Interviewer: A histidine stands on a short helix of our target, right beside a glutamate. The protein is a GCN5 family acetyltransferase from the Burkholderia cepacia complex, possibly just one domain of it, and the binder is an antibody Fv.

The target sequence is: MHFRSAVVSDLASIEELLRINGLPTEGVAEHMTNFVVAEELSAVVGCGGIEYYDNFALIRSVAVAEHARGSGLGKSIVSHLLTACRAHAVQSVCLLTTTAEEYFAGLGFVRVARHEVPPSLLASSQFQGVCPGSATAMLMAL

The starting design is: VH: EVQLVQSGAEVKKPGESLRISCKGSGYNFAKSYTSWVRQMPGKGLEWMGRIYPDENDINYSPSFQGHVTLSADKSISTAYLQWSSLKASDTAIYYCARRIPGQLRGLDSWGQGTLVTVSS VL: DIQMTQSPSSLSASVGDRVTITCRASQSIGAWLNWYQQKPGKAPKLLIYAARYLESGVPSRFSGRLSGTDFTLTISSLQPEDFATYYCQQFYPRTGTFGQGTKVEIK

The predicted pose of the binder on its target:
């Protein structure tokens, strides 16, 4: 298992992985330089991305191929993303989830009301209708 | 200038009701959290709860749930802390303090405190 | 419930001393911790937010650090105006638990 920064040629693989997992693909190309991929035998088997806004970040598009699930790969992807956020002097990290609230709570994220989301993050398409209004916002202070 | 101005000191008897106030100015009161903090004589700070007036979103510390009521009047930018029946153990200084949602800051502006004395 | 264990409860120090105060959270809270200073008869004053960032107007001799669930407030060279009681507070969105406080006194 090899983790690396995404490159432009990964876009199709990332978007396909997201589509299979029922996740939005809008904004992936725009933020490609802040994506991480997990690679197994030259195949992308996991991904996750970051959108940076001032001193805040949104983690998005965390996905793992079905055959690679249960191995802690999702946790490793999030760990890589958080390391990158810390290196960018990010003060807090937000994400939106419909199905994984308990998982992210175990990593130190806390469920917050939508008014607790840092205002600069509202520029993300994820808050402008791409993610359902019922998605739970979660926040971690770094 | 951000200010939180609290109502004046109170001297009460056990069993009486009381409502004290905290008026915020210089910021968006309705879209900020107002917290209440108790400090009993010679003791530390105790977080009692908070209110977000715009949504009437109220959370209480478990130690204070059912013992006090938080409310707010957005039209006059005022938060309230209320007891229906005071006890001698309610003798303390009560602070209000503000937190802005969507920022990492904690209680960044405080009222001057309201001394409540409950005695026979 | 998240408990904050603050130590020491009091300490005596001289002007110029390096002072360290510790809070430990009963579970992981990330960097959701603030430090406050309170002088007798006054409201508390925010010093440090999110474990490490100085509030506006706070002198650079104050600093905050975290390691896991351990949080420290350091005063690098104690000044006469720093003799006060210091409190940590976790501000996890639905709770606001304070530590027990640390009184810093003149030796």
């Amino acid at each position: 298992m090899h983790f690396r920064s995404a490159v432009v040629s990964d876009l199709a693989s990332i978007e396909e992985l997201l589509r299979i997992n029922g996740l939005p693909t809008e904004g992936v190309a725009e933020h490609m330089t802040n994506f991480v991929v997990a690679e197994e035998l030259s195949a992308v088997v996991g991904c996750g991305g970051i959108e940076y806004y001032d001193n805040f970040a949104l983690i998005r598009s965390v996905a793992v191929a079905e055959h690679a699930r249960g191995s802690g790969l999702g946790k490793s992807i999030v760990s890589h993303l958080l390391t990158a956020c810390r290196a960018h002097a990010v003060q807090s990290v937000c994400l939106l989830t419909t199905t994984a609230e308990e998982y992210f709570a175990g990593l130190g994220f806390v469920r917050v009301a939508r008014h607790e989301v840092p205002p600069s993050l509202l520029a993300s398409s994820q808050f402008q209708g791409v993610c359902p209004g019922s998605a739970t916002a979660m926040l971690m202070a770094l | 200038e951000v200010q939180l101005v609290q109502s004046g000191a109170e001297v009460k008897k056990p069993g009486e009701s009381l409502r004290i106030s905290c008026k915020g100015s210089g910021y968006n009161f309705a879209k900020s959290y107002t917290s209440w903090v108790r400090q009993m004589p010679g003791k530390g700070l105790e977080w009692m709860g908070r209110i977000y007036p715009d949504e009437n979103d109220i959370n209480y510390s478990p130690s204070f749930q059912g013992h006090v009521t938080l409310s707010a009047d957005k039209s006059i930018s005022t938060a309230y802390l209320q007891w229906s029946s005071l006890k001698a153990s309610d003798t303390a200084i009560y602070y209000c303090a503000r937190r802005i949602p969507g920022q990492l800051r904690g209680l960044d502006s405080w009222g001057q405190g309201t001394l409540v004395t409950v005695s026979s | 419930d998240i408990q904050m264990t603050q130590s020491p409860s009091s300490l005596s120090a001289s002007v110029g001393d390096r002072v360290t105060i510790t809070c430990r959270a009963s579970q992981s809270i990330g960097a959701w911790l603030n430090w406050y200073q309170q002088k007798p008869g006054k409201a508390p004053k925010l010093l440090i937010y999110a474990a490490r960032y100085l509030e506006s107007g706070v002198p650079s001799r104050f600093s905050g650090r975290l390691s896991g669930t351990d949080f420290t407030l350091t005063i690098s060279s104690l000044q006469p105006e720093d003799f006060a009681t210091y409190y940590c507070q976790q501000f996890y969105p639905r709770t606001g638990t304070f530590g027990q406080g640390t009184k810093v006194e003149i030796k």

How should I read your answers?

Designer: All structures and binding outcomes here come from computation, and none from measurement. Numbering runs sequentially along the heavy chain, HC, and the light chain, LC, with no antibody scheme. At the start, HC loops gather around that helical pair, target His115 and Glu116. The LC lies against the target strand from Leu139 to Ala141 and the neighbouring loops.

Interviewer: The first round changes LC glycine 30 to asparagine, in CDR-L1. What happens?

Designer: Computed binding goes up. Glycine has no lasting contact with the target, whereas Asn30 hydrogen-bonds to the backbone of target Gly108 and rests against Met140. A short amide seems well suited to reaching an exposed loop backbone. This becomes the best design so far.

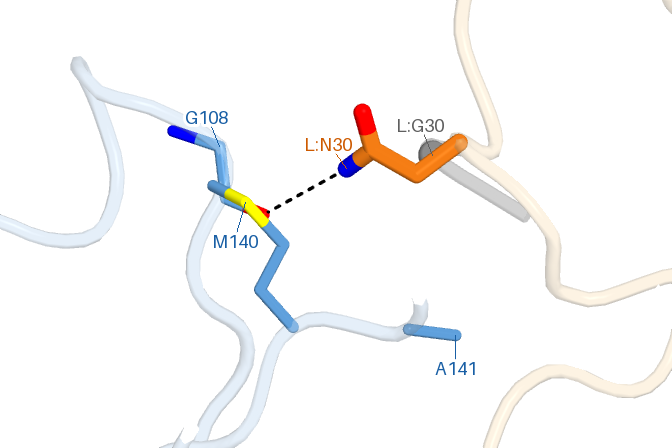
LC glycine 30 to asparagine near target Gly108, Met140 and Ala141, with the old side chain gray, the new one orange and the target's residues blue. These views use one predicted model apiece and draw its polar contacts as dashes; only those that persist from model to model count as bonds in the text.

Interviewer: What about HC proline 101 to alanine, in CDR-H3?

Designer: That is predicted to impair binding severely. The proline ring lies against target His115 and Glu116, and with alanine no reliable bound arrangement emerges. Proline probably both fills that space and holds the loop in shape, so it stays.

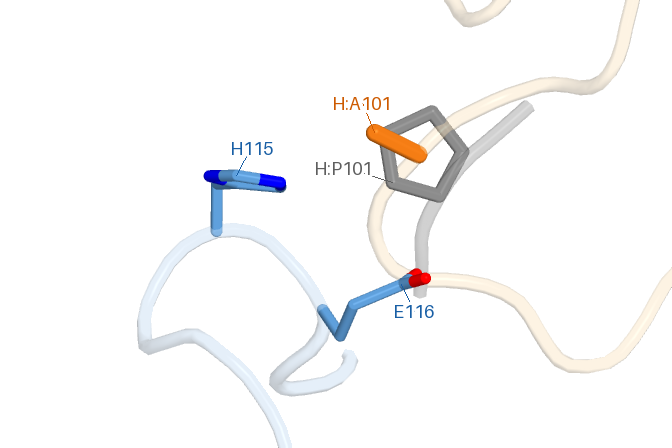
HC proline 101 to alanine, with target His115 and Glu116.

Interviewer: And HC tyrosine 33 to arginine, in CDR-H1?

Designer: It comes out far behind in the prediction. Tyr33 touches and hydrogen-bonds to both target His115 and Glu116, while the arginine variant cannot be placed with confidence. A positive charge near a glutamate sounds attractive, but a long, flexible chain may be a poor substitute for a flat ring here.

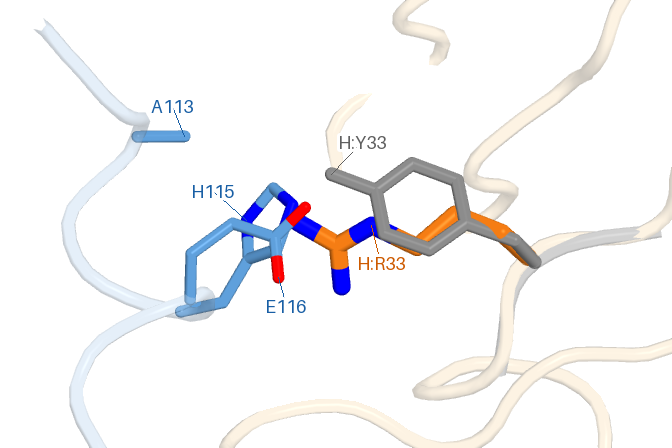
HC tyrosine 33 to arginine, laid onto the earlier design's pose, with target Ala113, His115 and Glu116.

Interviewer: In CDR-L3, how does LC tyrosine 92 to isoleucine fare?

Designer: It is predicted to improve binding. Both residues sit against target Val110, so the contacts alone don't explain the gain. Perhaps a compact, branched hydrocarbon fits the valine more snugly than a bulky phenol. Ile92 joins Asn30 in the best design so far.

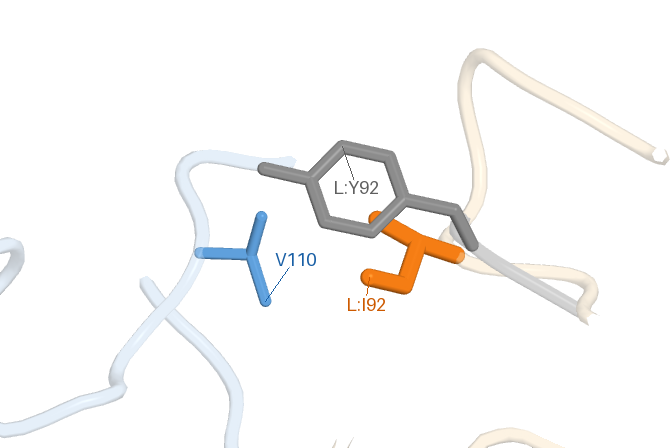
LC tyrosine 92 to isoleucine, with target Val110.

Interviewer: Next door, what does LC proline 93 to arginine do?

Designer: Computed binding drops sharply. Pro93 nestles against target Val112 and Glu116, and the arginine version has no trustworthy pose. I infer that the spot suits a small, rigid, nonpolar residue, despite the nearby acid. The proline is kept.

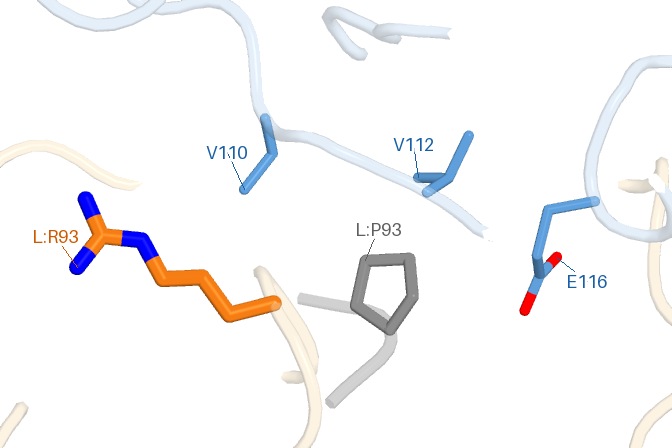
LC proline 93 to arginine, laid onto the earlier design's pose, with target Val110, Val112 and Glu116.

Interviewer: Suppose we change HC tyrosine 33 to histidine.

Designer: The replacement is predicted to be harmless, though no gain. The binder's histidine keeps the hydrogen bonds to target His115 and Glu116, without tyrosine's close packing. Set beside the arginine result, this suggests that a ring able to hydrogen-bond is what suits the position. Tyr33 remains.

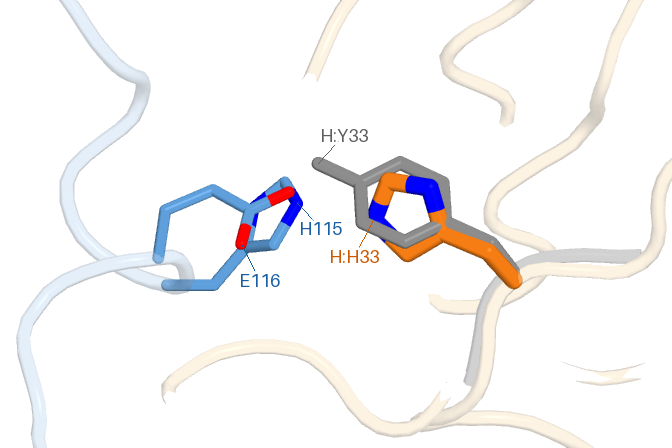
HC tyrosine 33 to histidine, with target His115 and Glu116.

Interviewer: This round combines HC tyrosine 52 to lysine, glycine 102 to isoleucine and leucine 104 to isoleucine. What is the result?

Designer: Together they are predicted to be very harmful. Beforehand, Tyr52 in CDR-H2 leans on target His115. In CDR-H3, the Gly102 backbone hydrogen-bonds to target Glu116, and Leu104 touches Gln91, Ser92 and Ala141. Afterwards the complex is too uncertain to read. Losing a ring or crowding the glycine's position could each matter, but no single replacement can be blamed, and none is kept.

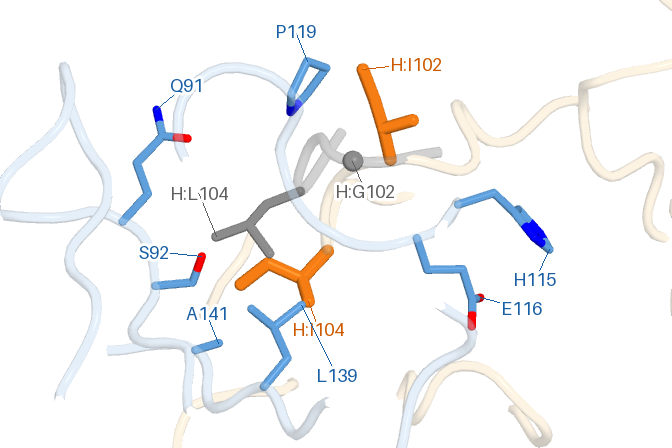
HC glycine 102 to isoleucine and leucine 104 to isoleucine, with target residues including Gln91, Ser92, Glu116 and Ala141.

Interviewer: What of LC tyrosine 53 to arginine, in CDR-L2?

Designer: Computed binding stays about level. Arginine lies against target Gln91 as tyrosine does, its long stem presumably standing in for the ring. The best design so far is unchanged.

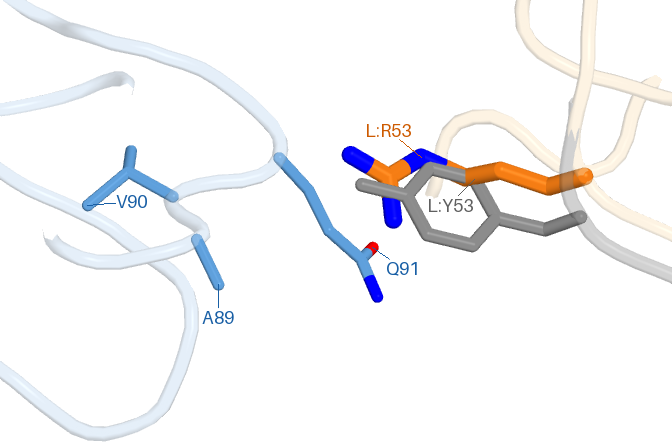
LC tyrosine 53 to arginine, with target Ala89, Val90 and Gln91.

Interviewer: And LC glutamate 55 to glutamine, in the same loop?

Designer: It comes out roughly even in the prediction. Neither side chain makes steady contact with the target, which probably explains why removing the charge matters so little. Glu55 stays.

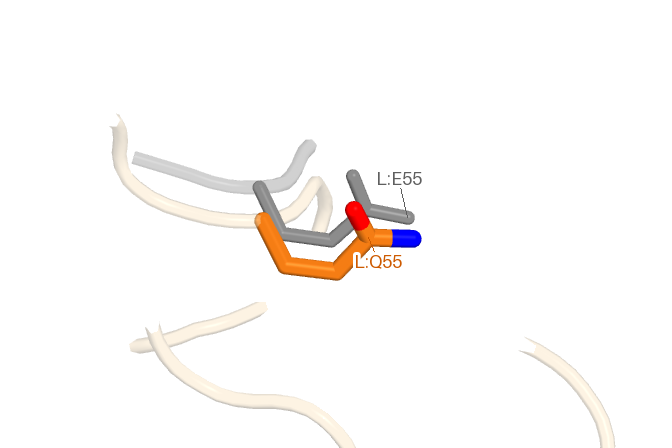
LC glutamate 55 to glutamine, with no target residue close enough to be drawn.

Interviewer: Now take HC tyrosine 52 to tryptophan, HC arginine 99 to alanine and LC arginine 52 to tyrosine together.

Designer: Computed binding falls a long way. The original residues supply, respectively, packing against target His115, a salt bridge to Glu116 and a hydrogen bond to the Leu142 backbone. The variant finds no convincing way to sit on the target. Three contacts are disturbed at once, so we can't tell which matters, and the set is dropped.

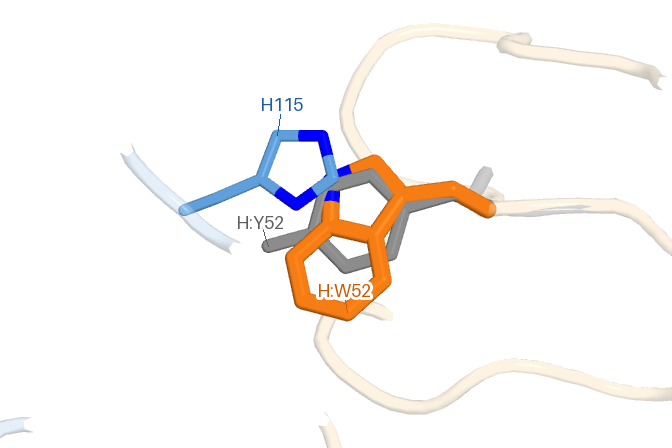
HC tyrosine 52 to tryptophan, with target His115.

Interviewer: How about LC tyrosine 53 to alanine?

Designer: That is predicted to be neutral, and is not carried forward. Alanine gives up the contact with target Gln91 at no apparent cost. Since tyrosine, arginine and alanine perform alike, that contact seems to contribute little.

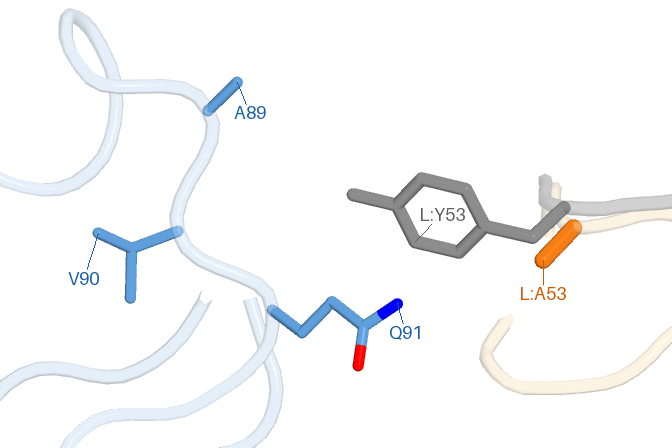
LC tyrosine 53 to alanine, with target Ala89, Val90 and Gln91.

Interviewer: What happens with HC tyrosine 52 to phenylalanine, HC arginine 99 to tyrosine and LC tyrosine 53 to arginine?

Designer: The combination comes out ahead in the prediction and becomes the best design so far. HC Phe52 still rests on target His115, and LC Arg53 on Gln91. HC Tyr99 has no steady target contact, so the old salt bridge to Glu116 disappears, but HC Arg50 now forms one. HC Asp57 also gains a hydrogen bond and packing with target His115.

There are losses too. HC Tyr33 and the HC Gly102 backbone each give up a hydrogen bond to target Glu116, although Gly102 has a backbone-to-backbone bond with it in the resulting design. HC Leu104 leaves target Gln91.

The LC replacement is neutral alone, which points toward the HC pair without isolating either. My inference is that Glu116 benefits from a positive partner, which can come from more than one position.

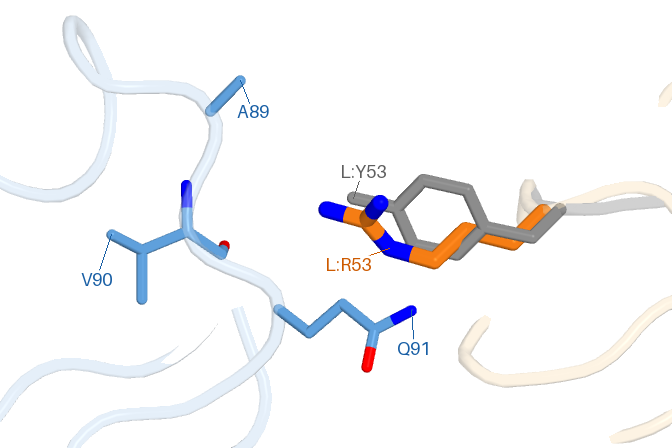
LC tyrosine 53 to arginine, with target Ala89, Val90 and Gln91.

Interviewer: What about HC asparagine 56 to serine, isoleucine 100 to valine and arginine 105 to threonine?

Designer: Computed binding hardly moves. None of these positions, the first in CDR-H2 and the others in CDR-H3, holds a steady target contact before or after. The backbone-to-backbone bond between HC Gly102 and target Glu116 is lost without an evident penalty. We keep the previous design.

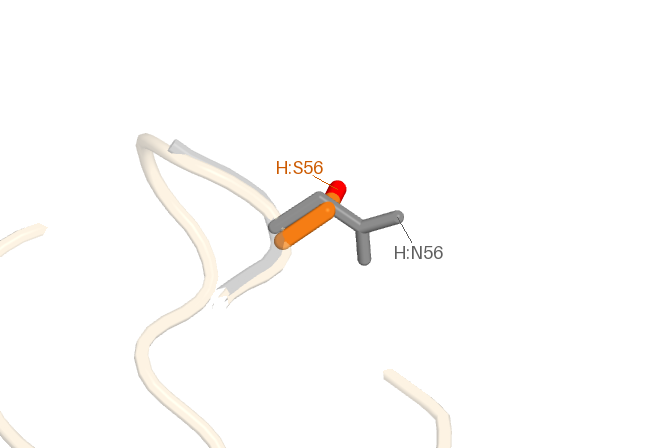
HC asparagine 56 to serine, with no target residue close enough to be drawn.

Interviewer: And HC arginine 105 to threonine alone?

Designer: It is predicted to make little difference, and Arg105 stays. Neither residue engages the target, yet the same Gly102 bond disappears. Position 105 may influence the loop's shape, and that bond appears dispensable.

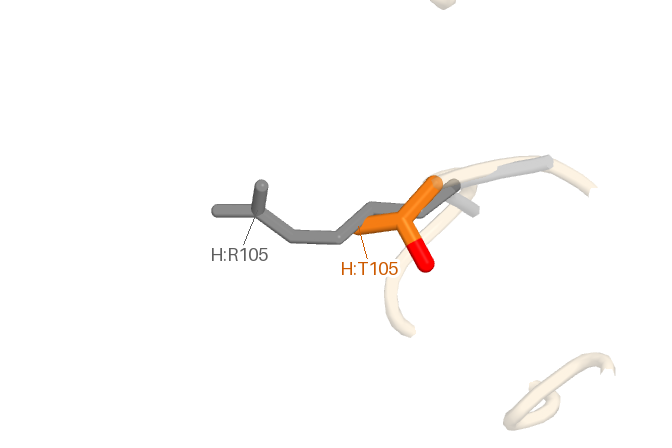
HC arginine 105 to threonine, with no target residue close enough to be drawn.

Interviewer: Which design is best overall?

Designer: The one carrying LC Asn30, Arg53 and Ile92 with HC Phe52 and Tyr99. It comes out far ahead of the start in the prediction, with a confidently modelled interface.

Its sequence is: VH: EVQLVQSGAEVKKPGESLRISCKGSGYNFAKSYTSWVRQMPGKGLEWMGRIFPDENDINYSPSFQGHVTLSADKSISTAYLQWSSLKASDTAIYYCARYIPGQLRGLDSWGQGTLVTVSS VL: DIQMTQSPSSLSASVGDRVTITCRASQSINAWLNWYQQKPGKAPKLLIYAARRLESGVPSRFSGRLSGTDFTLTISSLQPEDFATYYCQQFIPRTGTFGQGTKVEIK

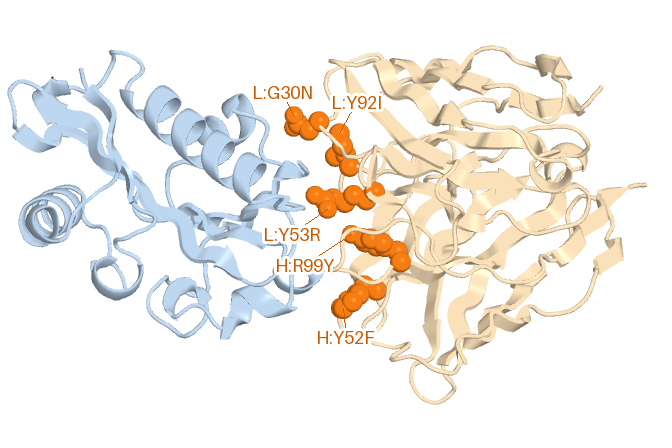
The whole final complex, with the target pale blue, the binder pale orange and the side chains that differ from the start as orange spheres.

Interviewer: So what does this target want from a binder?

Designer: The predictions favor enclosing target His115 and Glu116. That means rings at HC 33 and 52, proline at HC 101, hydrogen-bonding acids at HC 55 and 57 for the histidine, and a positive partner such as HC Arg50 for the glutamate.

On the LC, they favor compact nonpolar residues, Ile92 and Pro93, against target Val110 and Val112, and a short amide at 30 for the Gly108 backbone. LC Ala31 and Trp32 cover the strand around target Ala141, while LC Arg52 and Arg94 reach the backbones of target Leu142 and Arg111, though none of these four is varied alone. LC 53, LC 55 and HC 105 tolerate the replacements tried.

The predictions argue against giving up HC Pro101, and against putting arginine at HC 33 or LC 93 just because a glutamate is close. Around this helix, shape appears to matter at least as much as charge.